# Nanobody variants against a bacterial PRD domain-containing protein

The site on this bacterial PRD domain-containing protein mixes nonpolar helical surface with many charged and polar side chains, glutamate prominent among them. A binder has to cover the nonpolar patches without burying polar groups that lack a partner.

Target sequence: MNLETRLEILHSSSVIDTDTKDIMVKIINMFKDKYNIILTEENASMMVTHISMAIMRVKNNEDIKSIDVAAYQEVLENENYEKVLEIYDDILAISNISFPEDEKKYILVNICVILENI

Starting nanobody (VHH): QVQLQESGGGLVQPGSSLRLSCAASGFSFGLYEAHWVRQAPGKGPEWVSIIDIVFGDTNYATSVKGRFSISRDNPSKTLYLQMNSLRPEDSAVYYCARSLRGGGGGYYSLDDLDYRGQGTQVTVSS

Modelled complex:
Amino acid sequence: MNLETRLEILHSSSVIDTDTKDIMVKIINMFKDKYNIILTEENASMMVTHISMAIMRVKNNEDIKSIDVAAYQEVLENENYEKVLEIYDDILAISNISFPEDEKKYILVNICVILENI
Amino acid sequence: QVQLQESGGGLVQPGSSLRLSCAASGFSFGLYEAHWVRQAPGKGPEWVSIIDIVFGDTNYATSVKGRFSISRDNPSKTLYLQMNSLRPEDSAVYYCARSLRGGGGGYYSLDDLDYRGQGTQVTVSS
Repeated sequence: MNLETRLEILHSSSVIDTDTKDIMVKIINMFKDKYNIILTEENASMMVTHISMAIMRVKNNEDIKSIDVAAYQEVLENENYEKVLEIYDDILAISNISFPEDEKKYILVNICVILENI
Repeated sequence: QVQLQESGGGLVQPGSSLRLSCAASGFSFGLYEAHWVRQAPGKGPEWVSIIDIVFGDTNYATSVKGRFSISRDNPSKTLYLQMNSLRPEDSAVYYCARSLRGGGGGYYSLDDLDYRGQGTQVTVSS
């Protein structure tokens, strides 16, 4: 399975709407075009699924449980932290979504994991 | 460079308790969901437990629920499995693993697990 197929499954099962699918395609392309990072099912299925669902939760005014404080501390101490924030800002610009703090923290975790495994 | 090293197994009698440890290194341990898997002789692997990064949520296979408890200490990069009321059918090599993907549903495929260690043997017999 690839990320395009993953997004199509999420869309066809009504987990995400068309706007969200299109936003995720732009985010995937931004990683390639700006950061020279090729996202694949193997390295990014978690982030793609999570961000897709985070966008839908924001649209539906749904909350998420907070991540563990210790997990977030590892984000703050990550050697790539500045790059992680740059990528997050680009995701904000593409999505035009105002993520609540708990969603932001989880997205930062996902970006950290991607950068660690490429 | 990613390493997972299990310890704490042994030979015990039915009804006993054991605590397994898994030392992690070479990755940002607290950013990953962590798992226990076991494999009995002549059987395929069996998923046992997960601890999530979302507020430390945990889940267990039906066969161990109520008897086993997963926990972790992110500063020391150590995963634990407390096994109580051990039964002969709990005899297996126990492995820790990290996820390759996030899980939000409380169910997990063995194909989503990464970097199993050498395992630690647990034998429950009289």

Residues are numbered sequentially along each chain, not by an antibody scheme. All structures and changes in binding described here are computed, not measured.

Step 1. L31F enlarges a leucine in the binder's CDR1 that rests against target A71, E74, V109, C112 and V113. Predicted affinity is lower than for the starting design, which is kept. No reliable binding mode emerges, and the rigid ring may fit this patch less well than leucine.

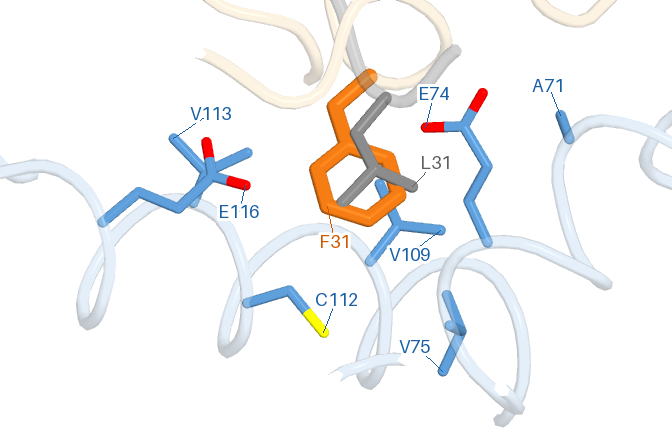
L31F beside target A71, E74, V109 and V113, with the old side chain gray, the new one orange and target residues blue. Throughout, dashed lines are the polar contacts of just the one model drawn; the text goes by what most predictions agree on, which may be fewer bonds.

Step 2. L31I/R98L changes the same leucine and a CDR3 arginine that grazes target N117. Predicted binding is greatly reduced, and the variant cannot be placed with confidence. Isoleucine branches closer to the backbone and may pack differently, but losing the arginine could matter as much.

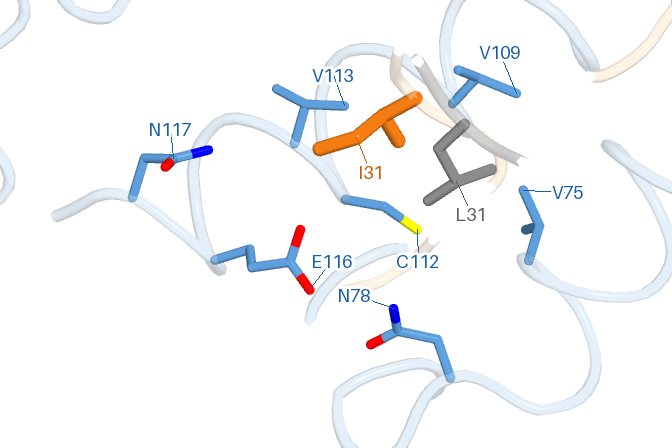
L31I overlaid on the earlier pose, near target V75, V109 and V113.

Step 3. E33N/D57N replaces two binder acids: E33 in CDR1, which has no stable target contact, and D57 in CDR2, which forms a salt bridge with target K65. Predicted affinity is higher, and this becomes the best design so far. N33 still has no stable partner, and N57 only brushes K65. Shedding negative charge near an acidic surface may outweigh the lost salt bridge, though neither mutation is tested alone.

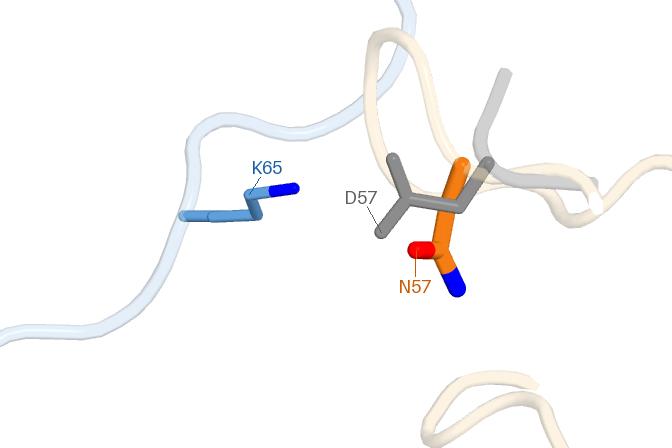
D57N beside target K65.

Step 4. Y32Q/R101F alters a CDR1 tyrosine that lies against target V113 and hydrogen-bonds to E116 and N117, and a CDR3 arginine that rests on target M46. The pair is predicted to be very damaging. The model finds no dependable pose, perhaps because glutamine lacks the reach and flat packing surface of tyrosine, or because a positive charge is lost.

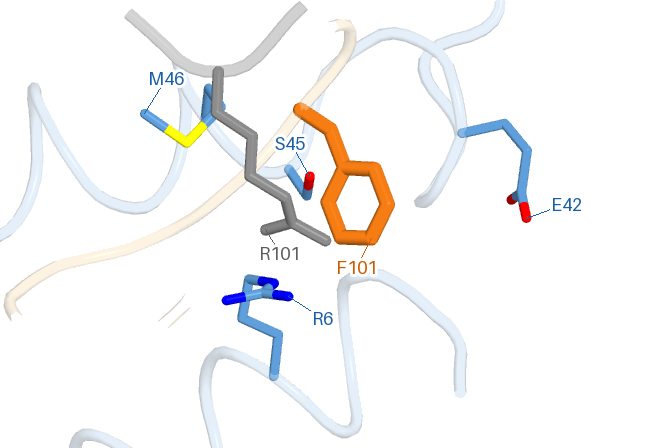
R101F overlaid on the earlier pose, near target E42, S45 and M46.

Step 5. Y32T/R101G shortens the tyrosine beside target V113 and removes the side chain on target M46. Predicted affinity is much lower, with no credible placement. Both mutations plausibly give up contact surface, and glycine may further loosen a glycine-rich CDR3.

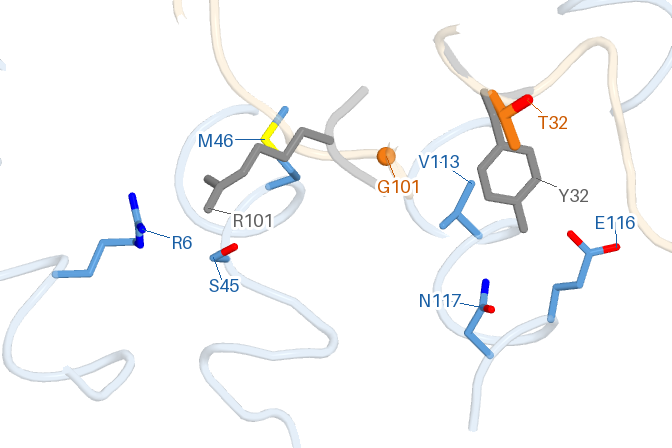
Y32T/R101G overlaid on the earlier pose, near target M46, V113, E116 and N117.

Step 6. R98T/R101L exchanges the two CDR3 arginines, one just reaching target N117 and the other lying on M46. Predicted binding is sharply reduced. The pose is uncertain, but removing two positive charges probably suits this acidic site poorly.

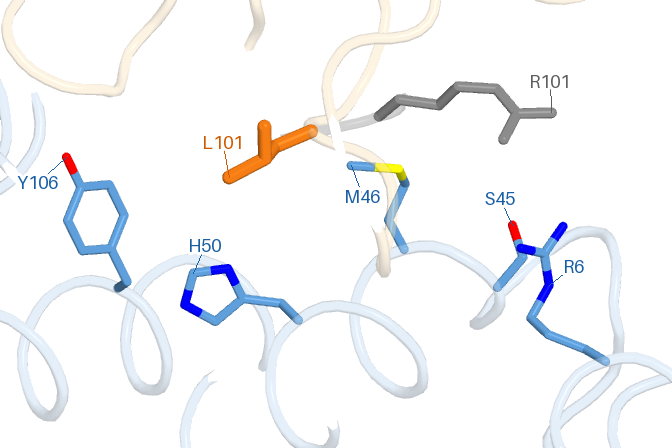
R101L overlaid on the earlier pose, near target R6, S45 and M46.

Step 7. L31R puts a charged side chain in place of the leucine, which here contacts target E74 and V109. It is predicted to be highly damaging, and no convincing complex results. Together with step 1, this suggests that the position needs a modest aliphatic group, even with a target glutamate nearby.

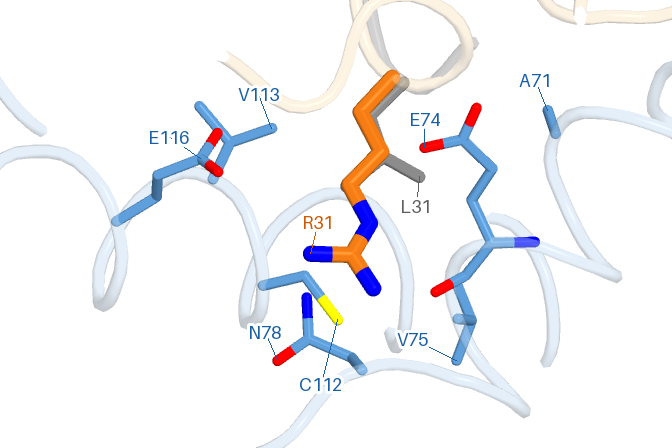
L31R overlaid on the earlier pose, near target E74, V113 and E116.

Step 8. F55N/R98Q places amides at binder F55 in CDR2 and at R98, on the fringe of target N117. F55 leans on target D68 and shares a backbone hydrogen bond with S66. Predicted affinity is far lower. Without a trustworthy pose, the loss of the ring and the loss of the charge are both possible causes.

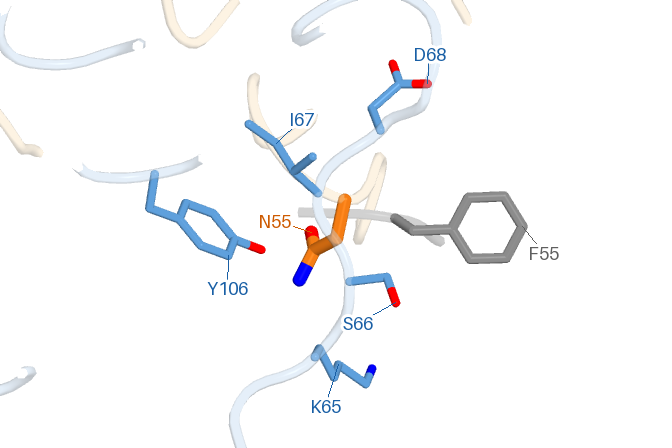
F55N overlaid on the earlier pose, near target S66, D68 and Y106.

Step 9. A34M/F55H changes a CDR1 alanine with no stable target contact and the phenylalanine next to target S66 and D68. Predicted binding is improved, and both mutations are carried forward. H55 keeps the backbone bond to S66 but loses the packing on D68, M34 makes no lasting contact, and binder I53 gains packing against target V109. A smaller, more polar ring may suit this target loop, while methionine could act within the nanobody.

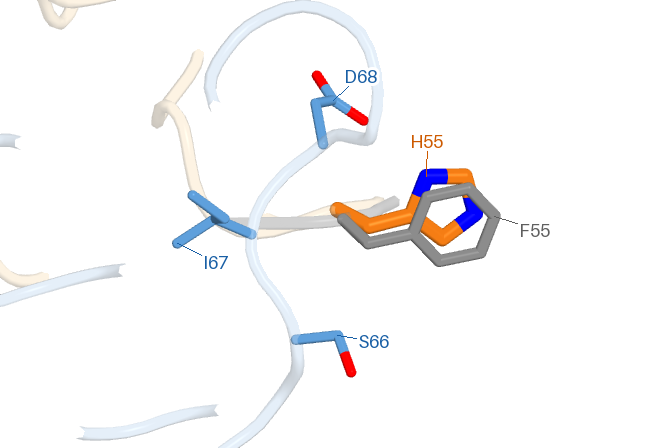
F55H beside target S66, I67 and D68.

Step 10. G30H/Y32L adds a side chain to a CDR1 glycine whose backbone bonds to target E74, and replaces the tyrosine that engages target V113, E116 and N117. Predicted binding is heavily reduced, and the binding mode is unresolved. Leucine cannot make the tyrosine's side-chain hydrogen bonds, and histidine may crowd the target helix.

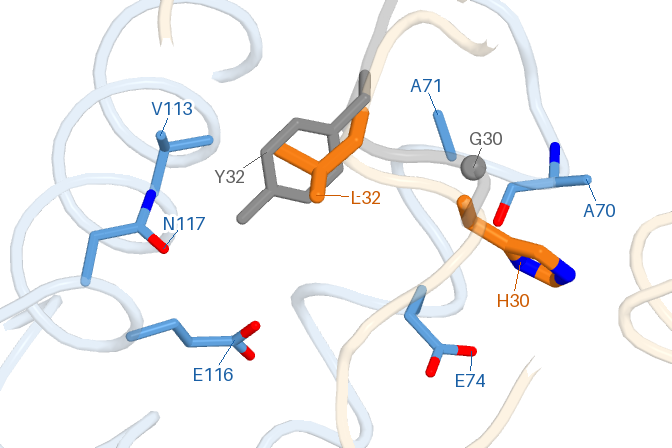
G30H/Y32L near target E74, V113, E116 and N117.

Step 11. Y32I/R101K changes that tyrosine along with binder R101, which now only skims target E41, E42, S45 and M46. Predicted affinity is much lower, without a reliable pose. Because lysine preserves the charge, the missing tyrosine is the likelier cause, although the pair does not isolate it.

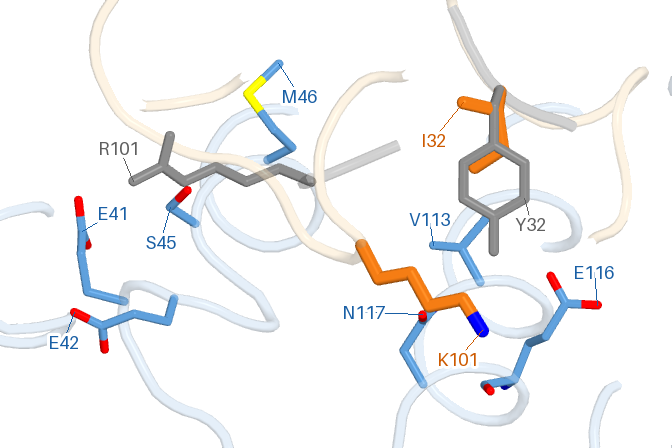
Y32I/R101K overlaid on the earlier pose, near target E42, M46, V113 and E116.

Step 12. D52Q neutralizes a CDR2 aspartate that has no persistent target contact. The mutation is predicted to be advantageous and joins the best design so far. Q52 has no persistent contact either, but the interface shifts. Binder F29 gains a backbone hydrogen bond to target E74, binder N74 bonds to target D68, and binder L31 trades target A71 for V75. The backbone bonds from binder I53 and H55 to target D68 and S66 disappear. The benefit seems indirect, perhaps from less charge repulsion or a repositioned CDR2.

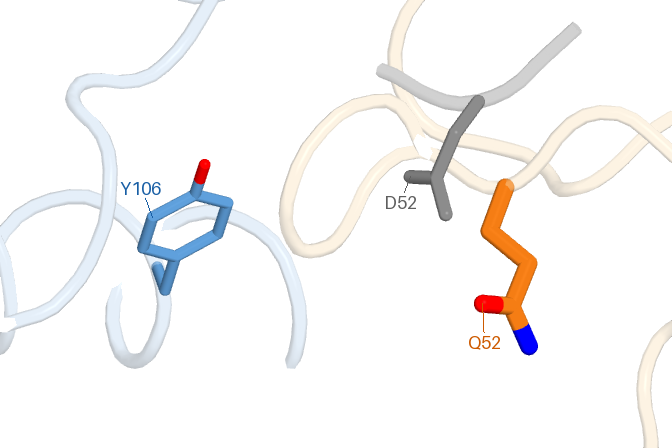
D52Q with target Y106.

Step 13. V54A/L100M alters a CDR2 valine touching target Y106 and a CDR3 leucine touching target N117. Predicted binding is strongly reduced. A54 makes only glancing contact with Y106 and the nearby target loop, as does M100 with target E42, S45 and M46. The contacts gained in step 12 vanish, the two CDR2 backbone bonds return, and binder R101 approaches the like-charged target R6. Looser packing and that repulsion could both contribute.

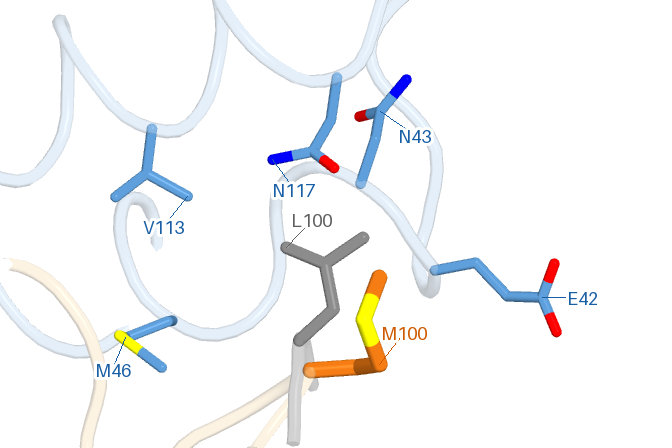
L100M near target E42, M46 and N117.

Step 14. I53A/H55F trims a CDR2 isoleucine that sits against target Y106 and replaces the histidine that now lightly touches target K65 and Y106. Predicted affinity is far lower. A53 has no stable contact, whereas F55 packs against target I64, K65 and Y106. Binder V54 and S28 gain packing on target I67 and E74, respectively, but S28 loses its backbone bond to target E116. The added packing apparently does not compensate for what is lost.

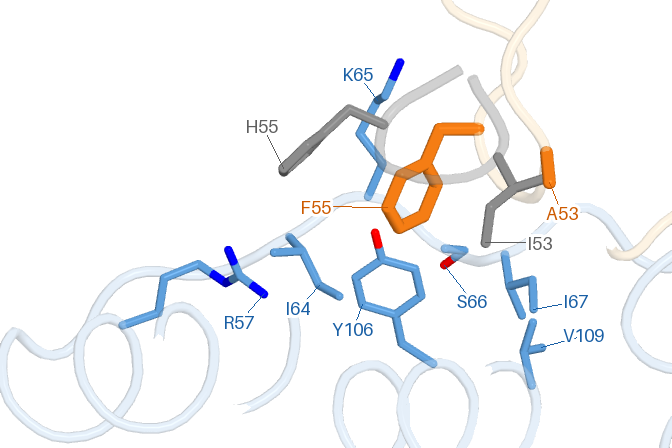
I53A/H55F near target I64, K65, Y106 and V109.

Step 15. R98S/L100P changes two CDR3 residues that meet target N117, the arginine through a hydrogen bond and the leucine through packing. The combination is predicted to be severely damaging, and no dependable placement is found. Both contacts are probably lost, and proline may also distort the loop.

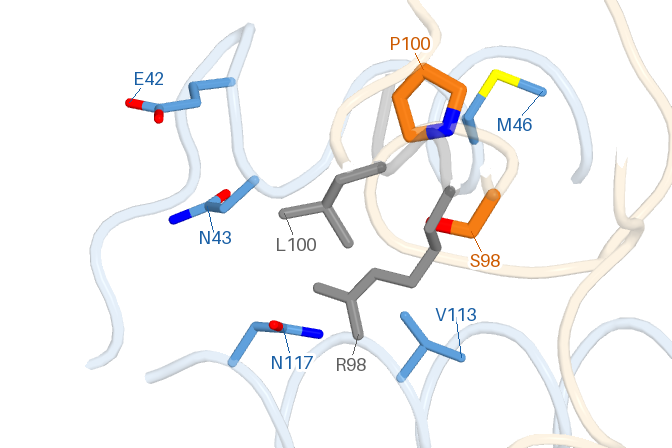
R98S/L100P near target M46, V113 and N117.

Step 16. H55F alone restores the starting phenylalanine where histidine grazes target K65 and Y106. Predicted binding is greatly reduced, and the pose is uncertain. Histidine is therefore favored in this background, and the result of step 14 cannot be assigned to I53A alone. The slight contacts of H55 do not explain so large an effect.

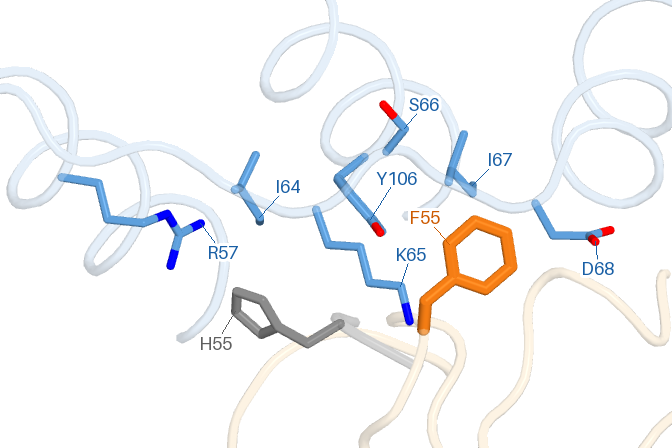
H55F overlaid on the earlier pose, near target K65, S66 and Y106.

The best design overall comes from step 12 and carries E33N/A34M/D52Q/F55H/D57N. Its predicted affinity is much higher than that of the start, and its interface is modelled with moderate confidence.

Final sequence: QVQLQESGGGLVQPGSSLRLSCAASGFSFGLYNMHWVRQAPGKGPEWVSIIQIVHGNTNYATSVKGRFSISRDNPSKTLYLQMNSLRPEDSAVYYCARSLRGGGGGYYSLDDLDYRGQGTQVTVSS

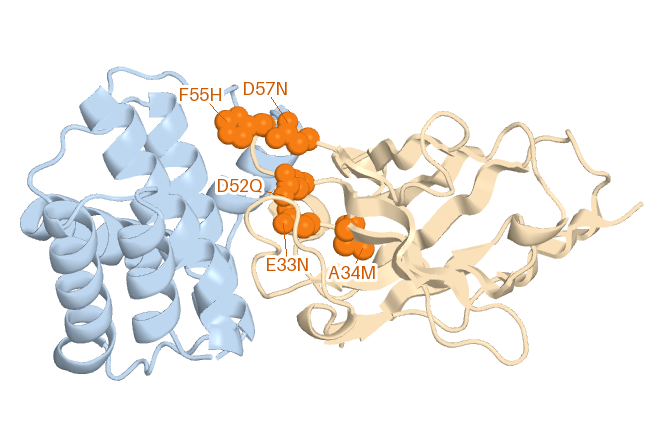
The final complex, with the target pale blue, the binder pale orange and side chains that differ from the start as orange spheres.

Against this target, the predictions favor a CDR1 with leucine at 31, lying on target E74, V75 and V109, and tyrosine at 32, covering target V113 and bonding to E116 and N117. Binder S28, F29 and G30 add backbone hydrogen bonds to target E116 and E74. In CDR2 they favor branched nonpolar residues at 53 and 54 against target Y106, with histidine at 55. In CDR3 they favor keeping R98 and L100 at target N117, and R101 beside target E42. Among these contact positions, only 31 and 55 are tested singly, so the other preferences are less certain.

The predictions also favor neutral amides over acids at binder positions 33, 52 and 57, even though these make little direct contact in the final design. They argue against phenylalanine or arginine at 31, a return to phenylalanine at 55, and combinations that remove the tyrosine at 32, shrink the nonpolar CDR2 pair or replace the CDR3 arginines.